# Mutations in a minibinder against a DUF3768 protein

The target was a DUF3768 domain-containing protein from Alphaproteobacteria.

Target sequence: MSTLDTDRDALQEMQDEHTARIRELNDAFRTRTGLIAPWIALGELVITRGVAAHGNDFINRALEEVRAFSEFTESNDPWGEHDFGVFALDGVTLNWKVDCYDEERETASPDASDPAQTRRVLTVMLAEEY

Starting binder sequence: MTLEEAFENFVKRAKEIFGDNFLGAEMIGSEYYILIFYIILEHTPEERKRLKEAYEIFKREVEAL

This is the structural model for those sequences.
Amino acid sequence: MSTLDTDRDALQEMQDEHTARIRELNDAFRTRTGLIAPWIALGELVITRGVAAHGNDFINRALEEVRAFSEFTESNDPWGEHDFGVFALDGVTLNWKVDCYDEERETASPDASDPAQTRRVLTVMLAEEY
Amino acid sequence: MTLEEAFENFVKRAKEIFGDNFLGAEMIGSEYYILIFYIILEHTPEERKRLKEAYEIFKREVEAL
Repeated sequence: MSTLDTDRDALQEMQDEHTARIRELNDAFRTRTGLIAPWIALGELVITRGVAAHGNDFINRALEEVRAFSEFTESNDPWGEHDFGVFALDGVTLNWKVDCYDEERETASPDASDPAQTRRVLTVMLAEEY
Repeated sequence: MTLEEAFENFVKRAKEIFGDNFLGAEMIGSEYYILIFYIILEHTPEERKRLKEAYEIFKREVEAL
């Protein structure tokens, strides 16, 4: 067994740990549980006008469904980051997604595993708006 | 001023920025770990810039406690 094979295994484990950290931060942000922020952080939840047109009760129930979502599979979450989901409410199909931006909310985060460099945005939308 | 008052000032500023598109906000944590989480309908780059300014004010108020 060569040292190159051992180095490849170590690199893969580091990448898996990085992905797991992103997943944990995405989950904590979406569910608003656990400690994920630096001293002070800003988070954003965006609701599309299509979702809002269903009324305030629908909005509140959709947000609870997003908060409680746990049905991740290899087919719907192939990268393991827990950053997207699909659910139904009252016969309406919705999507949610977490996007990781830089601190200015202008471009992608330099490192989504580092909450100090990352502005997380959760968007709840109709499936047809995706 | 208290942490709660600083948060209420942030909410007031956010409501002025977004009007009816502002659906609410939550403060999660304590003086050591704070996440401000706001809920809005779709917004514009100008509204985001104004909100960033409101957030910077909130941070300064909390840091002065």

Every structure and outcome described here was computed, and none came from a binding experiment.

## Isoleucine 28 to glutamate, tyrosine 33 to leucine

This mutant came out behind the starting design in the prediction and was dropped. In the binder's first strand, Ile28 had rested against target Arg32, which glutamate only grazed despite its complementary charge. Loop residue 33 exchanged packing against target Leu35 for a backbone hydrogen bond with Ala41. Lost packing may explain the decline.

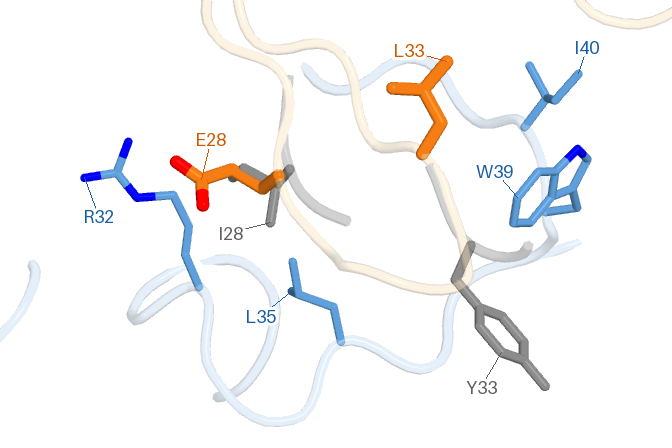
Binder tyrosine 33 to leucine and isoleucine 28 to glutamate, with old side chains gray, new ones orange, and target Arg32, Leu35, Trp39 and Ile40 blue. Throughout, dashed lines are the polar contacts of just the one model drawn; the text goes by what most predictions agree on, which may be fewer bonds.

## Glutamate 26 to arginine, isoleucine 28 to valine, isoleucine 40 to lysine

The calculation strongly disfavored this mutant. Binder Glu26 had formed a salt bridge with target Arg32, whereas arginine put two positive charges together, and Val28 lost the packing there. In the binder's second strand, Lys40 lost the backbone hydrogen bonds to target Leu45 and Ile47. The binder shifted, and any of these mutations could have contributed.

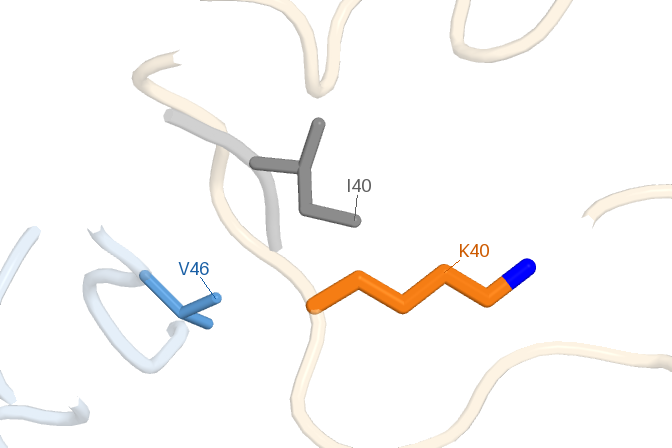
Binder isoleucine 40 to lysine, with target Val46.

## Phenylalanine 10 to tyrosine, glutamate 26 to aspartate

The pair scored below the starting design. Residue 10, in the binder's first helix, still only brushed target Leu42, and Asp26 kept the salt bridge to Arg32. These contacts did not explain the decline, although binder Tyr55 lost a hydrogen bond to target Ala41 and binder Lys59 left target Ile40.

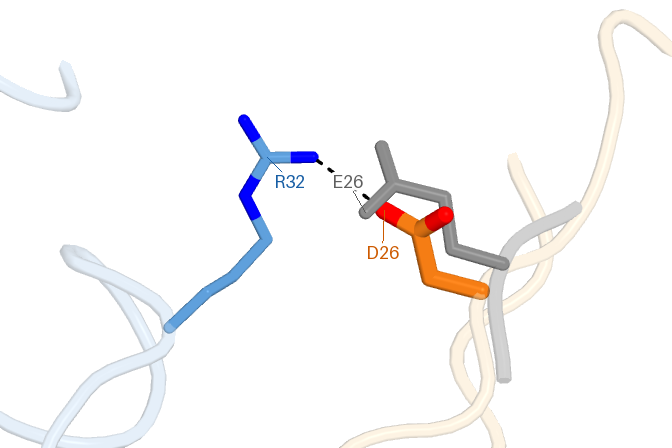
Binder glutamate 26 to aspartate, with target Arg32.

## Glutamate 31 to aspartate, phenylalanine 37 to aspartate, histidine 43 to leucine

This was a far poorer predicted binder, and it could not be placed reliably on the target. Binder Phe37 had lain against target Phe29, Arg32, Gly43 and Leu45, a partly hydrophobic patch probably unsuited to a small, charged aspartate. Leucine also could not reproduce binder His43's hydrogen bond to target Glu44, while binder Glu31 had no steady partner to lose.

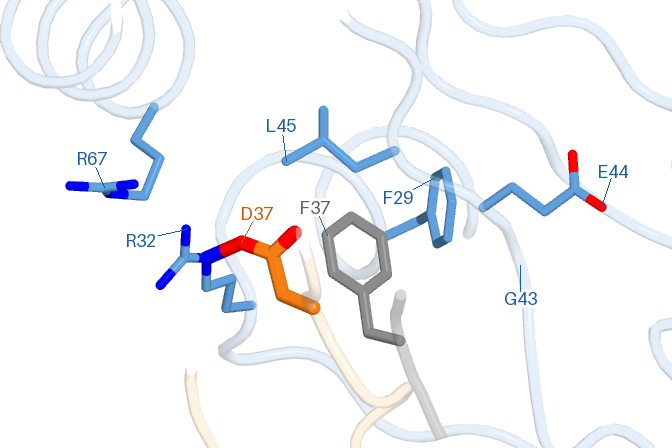
Binder phenylalanine 37 to aspartate, with target Phe29, Arg32, Gly43 and Leu45.

## Isoleucine 36 to leucine, phenylalanine 37 to tyrosine, glutamate 42 to methionine

The predicted effect was about neutral, so the starting design stayed. Binder Leu36 took over the patch around target Phe29, while Tyr37 made the backbone bonds to target Gly43 and Leu45 previously made by binder Tyr38. Met42 met target Val46 instead of Thr48. The strand apparently slid by one residue at little net cost.

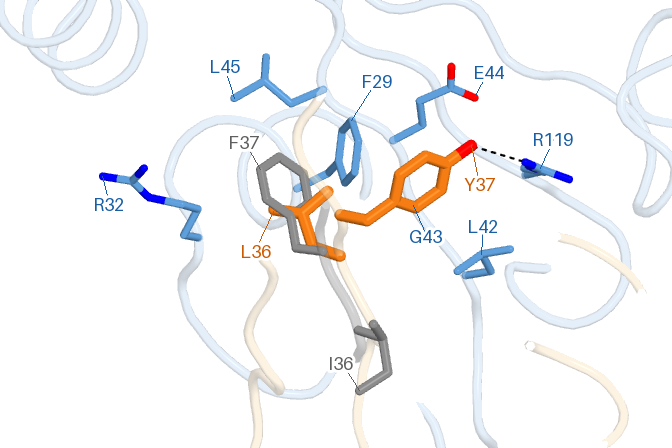
Binder phenylalanine 37 to tyrosine and isoleucine 36 to leucine, with target Phe29, Arg32, Gly43 and Glu44.

## Arginine 48 to tyrosine

This mutant scored about level with the starting design and was not kept. In the binder's second helix, tyrosine preserved the packing against target Arg105 and removed a like-charge pairing, but binder His43 lost its hydrogen bond to target Glu44. Relieving the repulsion was apparently not enough.

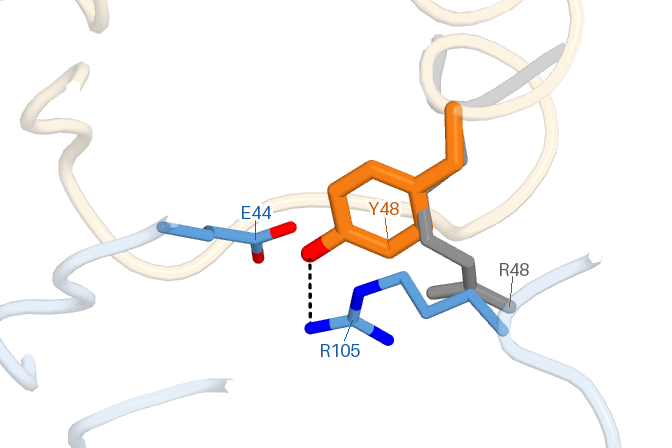
Binder arginine 48 to tyrosine, with target Glu44 and Arg105.

## Glutamate 31 to tyrosine, tyrosine 32 to isoleucine

The calculation neither favored nor disfavored these loop mutations, and they were set aside. Binder Tyr32 had only skimmed target Trp39, whereas isoleucine nestled against target Leu35, Ile36 and Trp39 and made a backbone bond with Ala41. Binder Tyr31 hardly engaged. The added contacts brought no clear predicted gain.

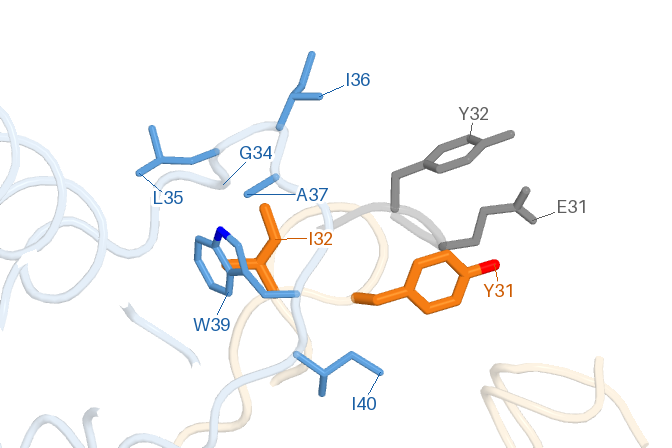
Binder tyrosine 32 to isoleucine and glutamate 31 to tyrosine, with target Leu35, Ile36 and Trp39.

## Leucine 35 to glutamine, leucine 41 to isoleucine, arginine 48 to glutamine

This mutant came out ahead in the prediction and became the best design so far. Along the binder's second strand, residue 35 moved from target Ala41 and Leu42 to target Leu35, and residue 41 from target Ile47 to Arg49 and Ala52. Binder Glu42 also engaged target Arg49.

Neutral Gln48 hydrogen-bonded to target Glu44 and Arg105. An amide can both donate and accept hydrogen bonds, which plausibly suited these oppositely charged neighbors, but no single mutation could be credited.

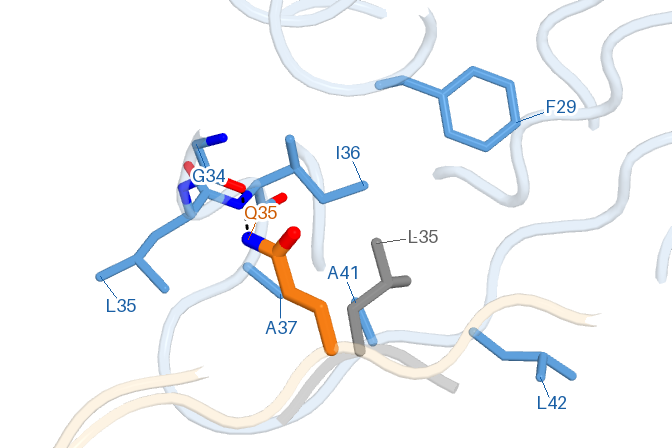
Binder leucine 35 to glutamine, with target Leu35, Ile36, Ala41 and Leu42.

## Phenylalanine 37 to methionine, isoleucine 40 to methionine

Against the new best design so far, the predicted effect was strongly negative. Binder Met37 lost the ring's packing against target Phe29, Arg32 and Gly43. Met40 reached target Ala52 but gave up the backbone bonds to Leu45 and Ile47. The binder shifted and also lost backbone bonds to target Trp39 and Ala41, suggesting that the strand pairing had loosened at both ends.

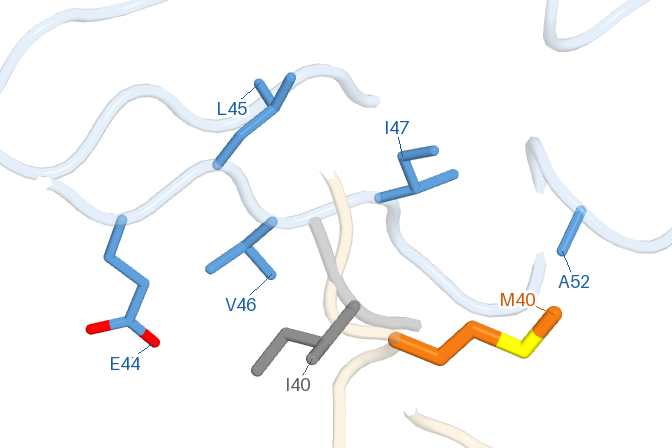
Binder isoleucine 40 to methionine, with target Leu45, Val46, Ile47 and Ala52.

## Isoleucine 36 to glutamate, phenylalanine 37 to tryptophan, phenylalanine 58 to tryptophan

The mutant roughly tied with the best design so far in the prediction and was not retained. Binder Glu36 kept its backbone bonds but stopped packing against target Leu42, which binder Trp58, Phe7 and Phe10 now covered. Trp37 held target Arg32 and Gly43 but not Phe29, and binder Glu26 lost its salt bridge. Gains and losses may have cancelled.

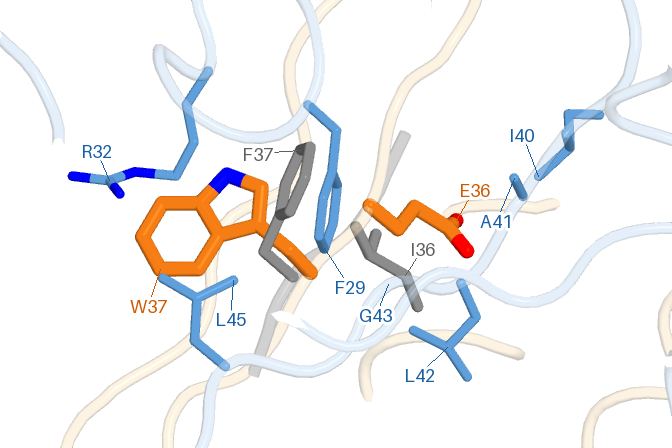
Binder phenylalanine 37 to tryptophan and isoleucine 36 to glutamate, with target Phe29, Arg32, Leu42 and Gly43.

## Isoleucine 40 to valine

The calculation favored this mutation, and it was carried forward. Binder Val40 preserved the backbone bonds to target Leu45 and Ile47 while losing isoleucine's packing against Val46. The contacts did not explain the gain. Perhaps valine, also beta-branched and suited to a strand, fitted more easily for being smaller.

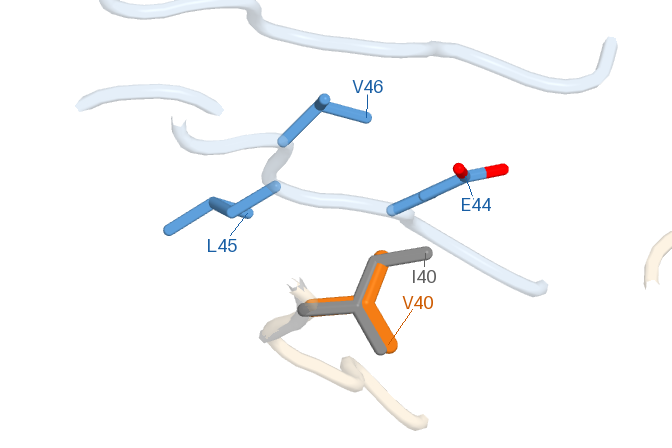
Binder isoleucine 40 to valine, with target Glu44, Leu45 and Val46.

## Tyrosine 33 to glutamate, tyrosine 38 to leucine

This mutant was a better predicted binder and became the best design so far. Binder residue 33 remained at the fringe of the interface. Leu38 kept the backbone bonds to target Gly43 and Leu45 but shed tyrosine's packing and its hydrogen bonds to target Glu44 and Arg119. Binder Leu51 now reached target Leu42, possibly because the smaller side chain made room, though neither mutation was tested alone.

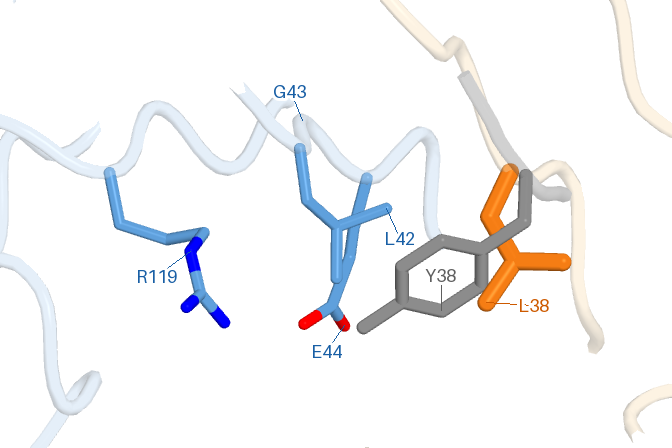
Binder tyrosine 38 to leucine, with target Leu42, Gly43, Glu44 and Arg119.

## Histidine 43 to proline

The prediction hardly moved, and histidine stayed. This binder loop residue went from grazing target Glu44 to packing against Val46, while neighboring binder Glu42 lost a backbone hydrogen bond to target Arg49. The loop seemed to tolerate proline's rigidity without benefiting from it.

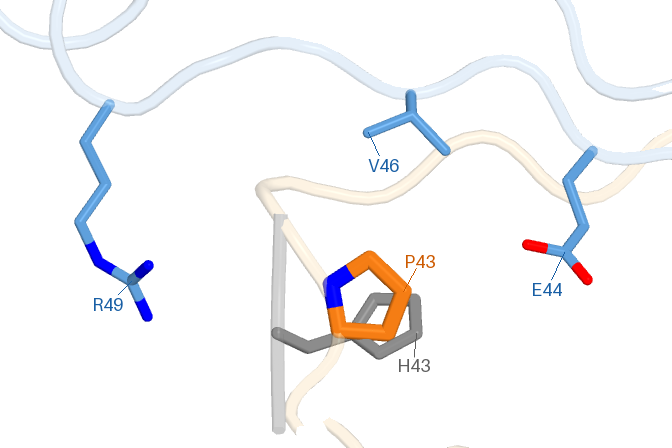
Binder histidine 43 to proline, with target Glu44, Val46 and Arg49.

## Phenylalanine 10 to aspartate, glutamate 26 to lysine

The pair scored far below the best design so far. Binder Lys26 replaced the salt bridge to target Arg32 with a hydrogen bond to its backbone. Binder Phe10 had scarcely met the target, but a charge there might have disturbed the binder's own core. Either could have been costly.

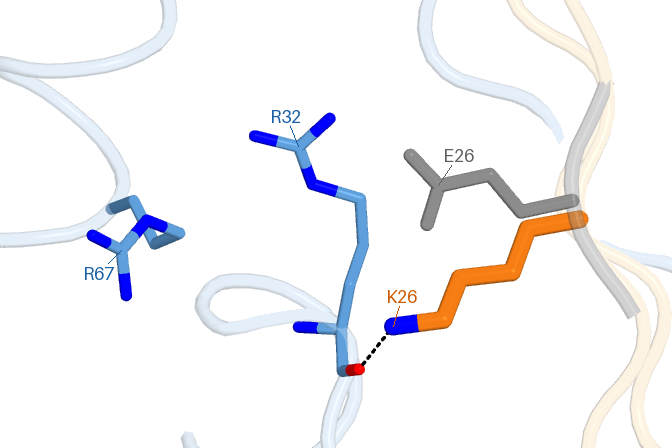
Binder glutamate 26 to lysine, with target Arg32 and Arg67.

## Glycine 29 to lysine, valine 40 to methionine, histidine 43 to arginine

Together, these mutations had a negative predicted effect. Binder Lys29 lost glycine's faint contact with target Leu35. Met40 kept its backbone bonds and added packing against target Glu44, but lacked valine's beta branch. Arg43 gained a salt bridge to target Glu44, perhaps offset by its closeness to the positive Arg105.

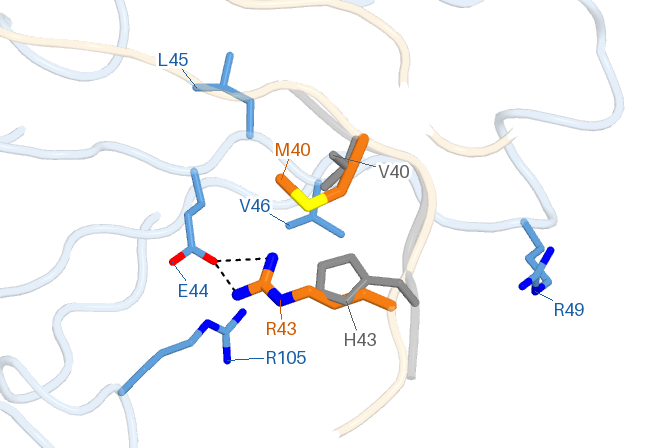
Binder valine 40 to methionine and histidine 43 to arginine, with target Glu44, Leu45 and Arg105.

## Isoleucine 28 to proline, isoleucine 41 to leucine, glutamine 48 to isoleucine

In the prediction, this mutant fell far behind the best design so far. Binder Pro28 lost the packing against target Gly34 and Leu35 and, lacking a backbone amide hydrogen, may have disrupted the first strand. Residue 41 moved from target Ala52 back to Ile47. Ile48 still lay against target Arg105 but could not hydrogen-bond to Glu44.

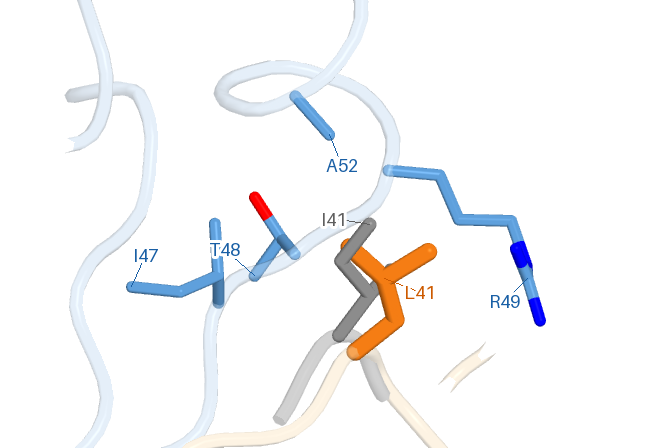
Binder isoleucine 41 to leucine, with target Ile47, Thr48, Arg49 and Ala52.

## Glutamate 26 to tyrosine, leucine 38 to phenylalanine

The calculation disfavored this mutant relative to the best design so far. Binder Tyr26 leaned against target Arg32 without a salt bridge, while Phe38 kept its backbone bonds and added packing against target Leu42. The lost charge pair, the return of a bulky ring at 38, or both may have been responsible.

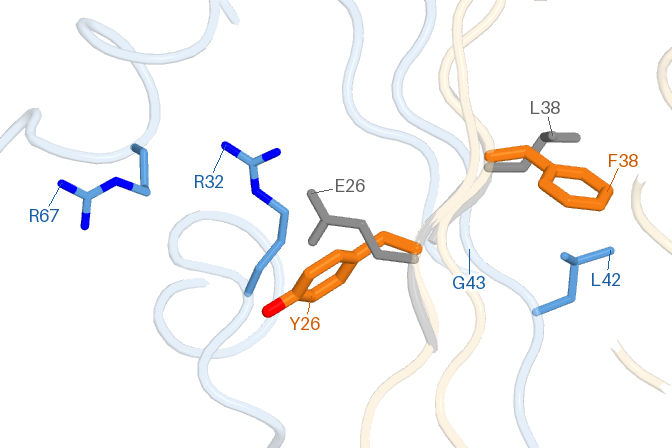
Binder leucine 38 to phenylalanine and glutamate 26 to tyrosine, with target Arg32, Leu42, Gly43 and Arg67.

## The final design and what the predictions favored

The best design overall was a far better predicted binder than the start. It combined tyrosine 33 to glutamate, leucine 35 to glutamine, tyrosine 38 to leucine, isoleucine 40 to valine, leucine 41 to isoleucine and arginine 48 to glutamine.

Final binder sequence: MTLEEAFENFVKRAKEIFGDNFLGAEMIGSEYEIQIFLIVIEHTPEEQKRLKEAYEIFKREVEAL

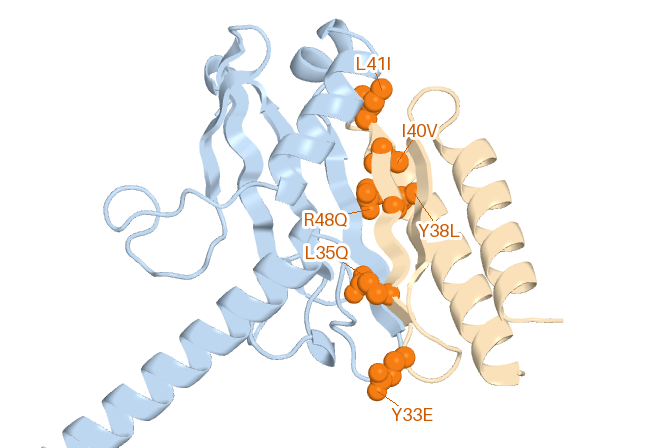
The final complex, with the target pale blue, the binder pale orange and the mutated side chains as orange spheres.

The predictions favored a binder whose residues 34 to 42 paired backbone to backbone with the target from Trp39 to Ile47. Beside that strand, binder Leu51, Tyr55, Phe58 and Val62 covered the hydrophobic target residues Trp39, Ile40 and Leu42, and binder Lys52 formed a salt bridge with target Glu104.

On the binder, valine at 40 was the only gain isolated by a single mutation. Combined mutations pointed to glutamate at 26 facing target Arg32, isoleucine at 28, an aromatic ring at 37, leucine at 38, isoleucine at 41, and glutamine at 35 and 48, the latter offering a neutral hydrogen-bonding partner beside target Glu44 and Arg105.

The calculation disfavored mutants carrying a positive charge at binder position 26, aspartate at 10, proline at 28, aspartate or methionine at 37, or lysine or methionine at 40. Extra contacts alone did not ensure a predicted gain, and mutants that lost the backbone pairing with target Leu45 and Ile47 were among the poorest.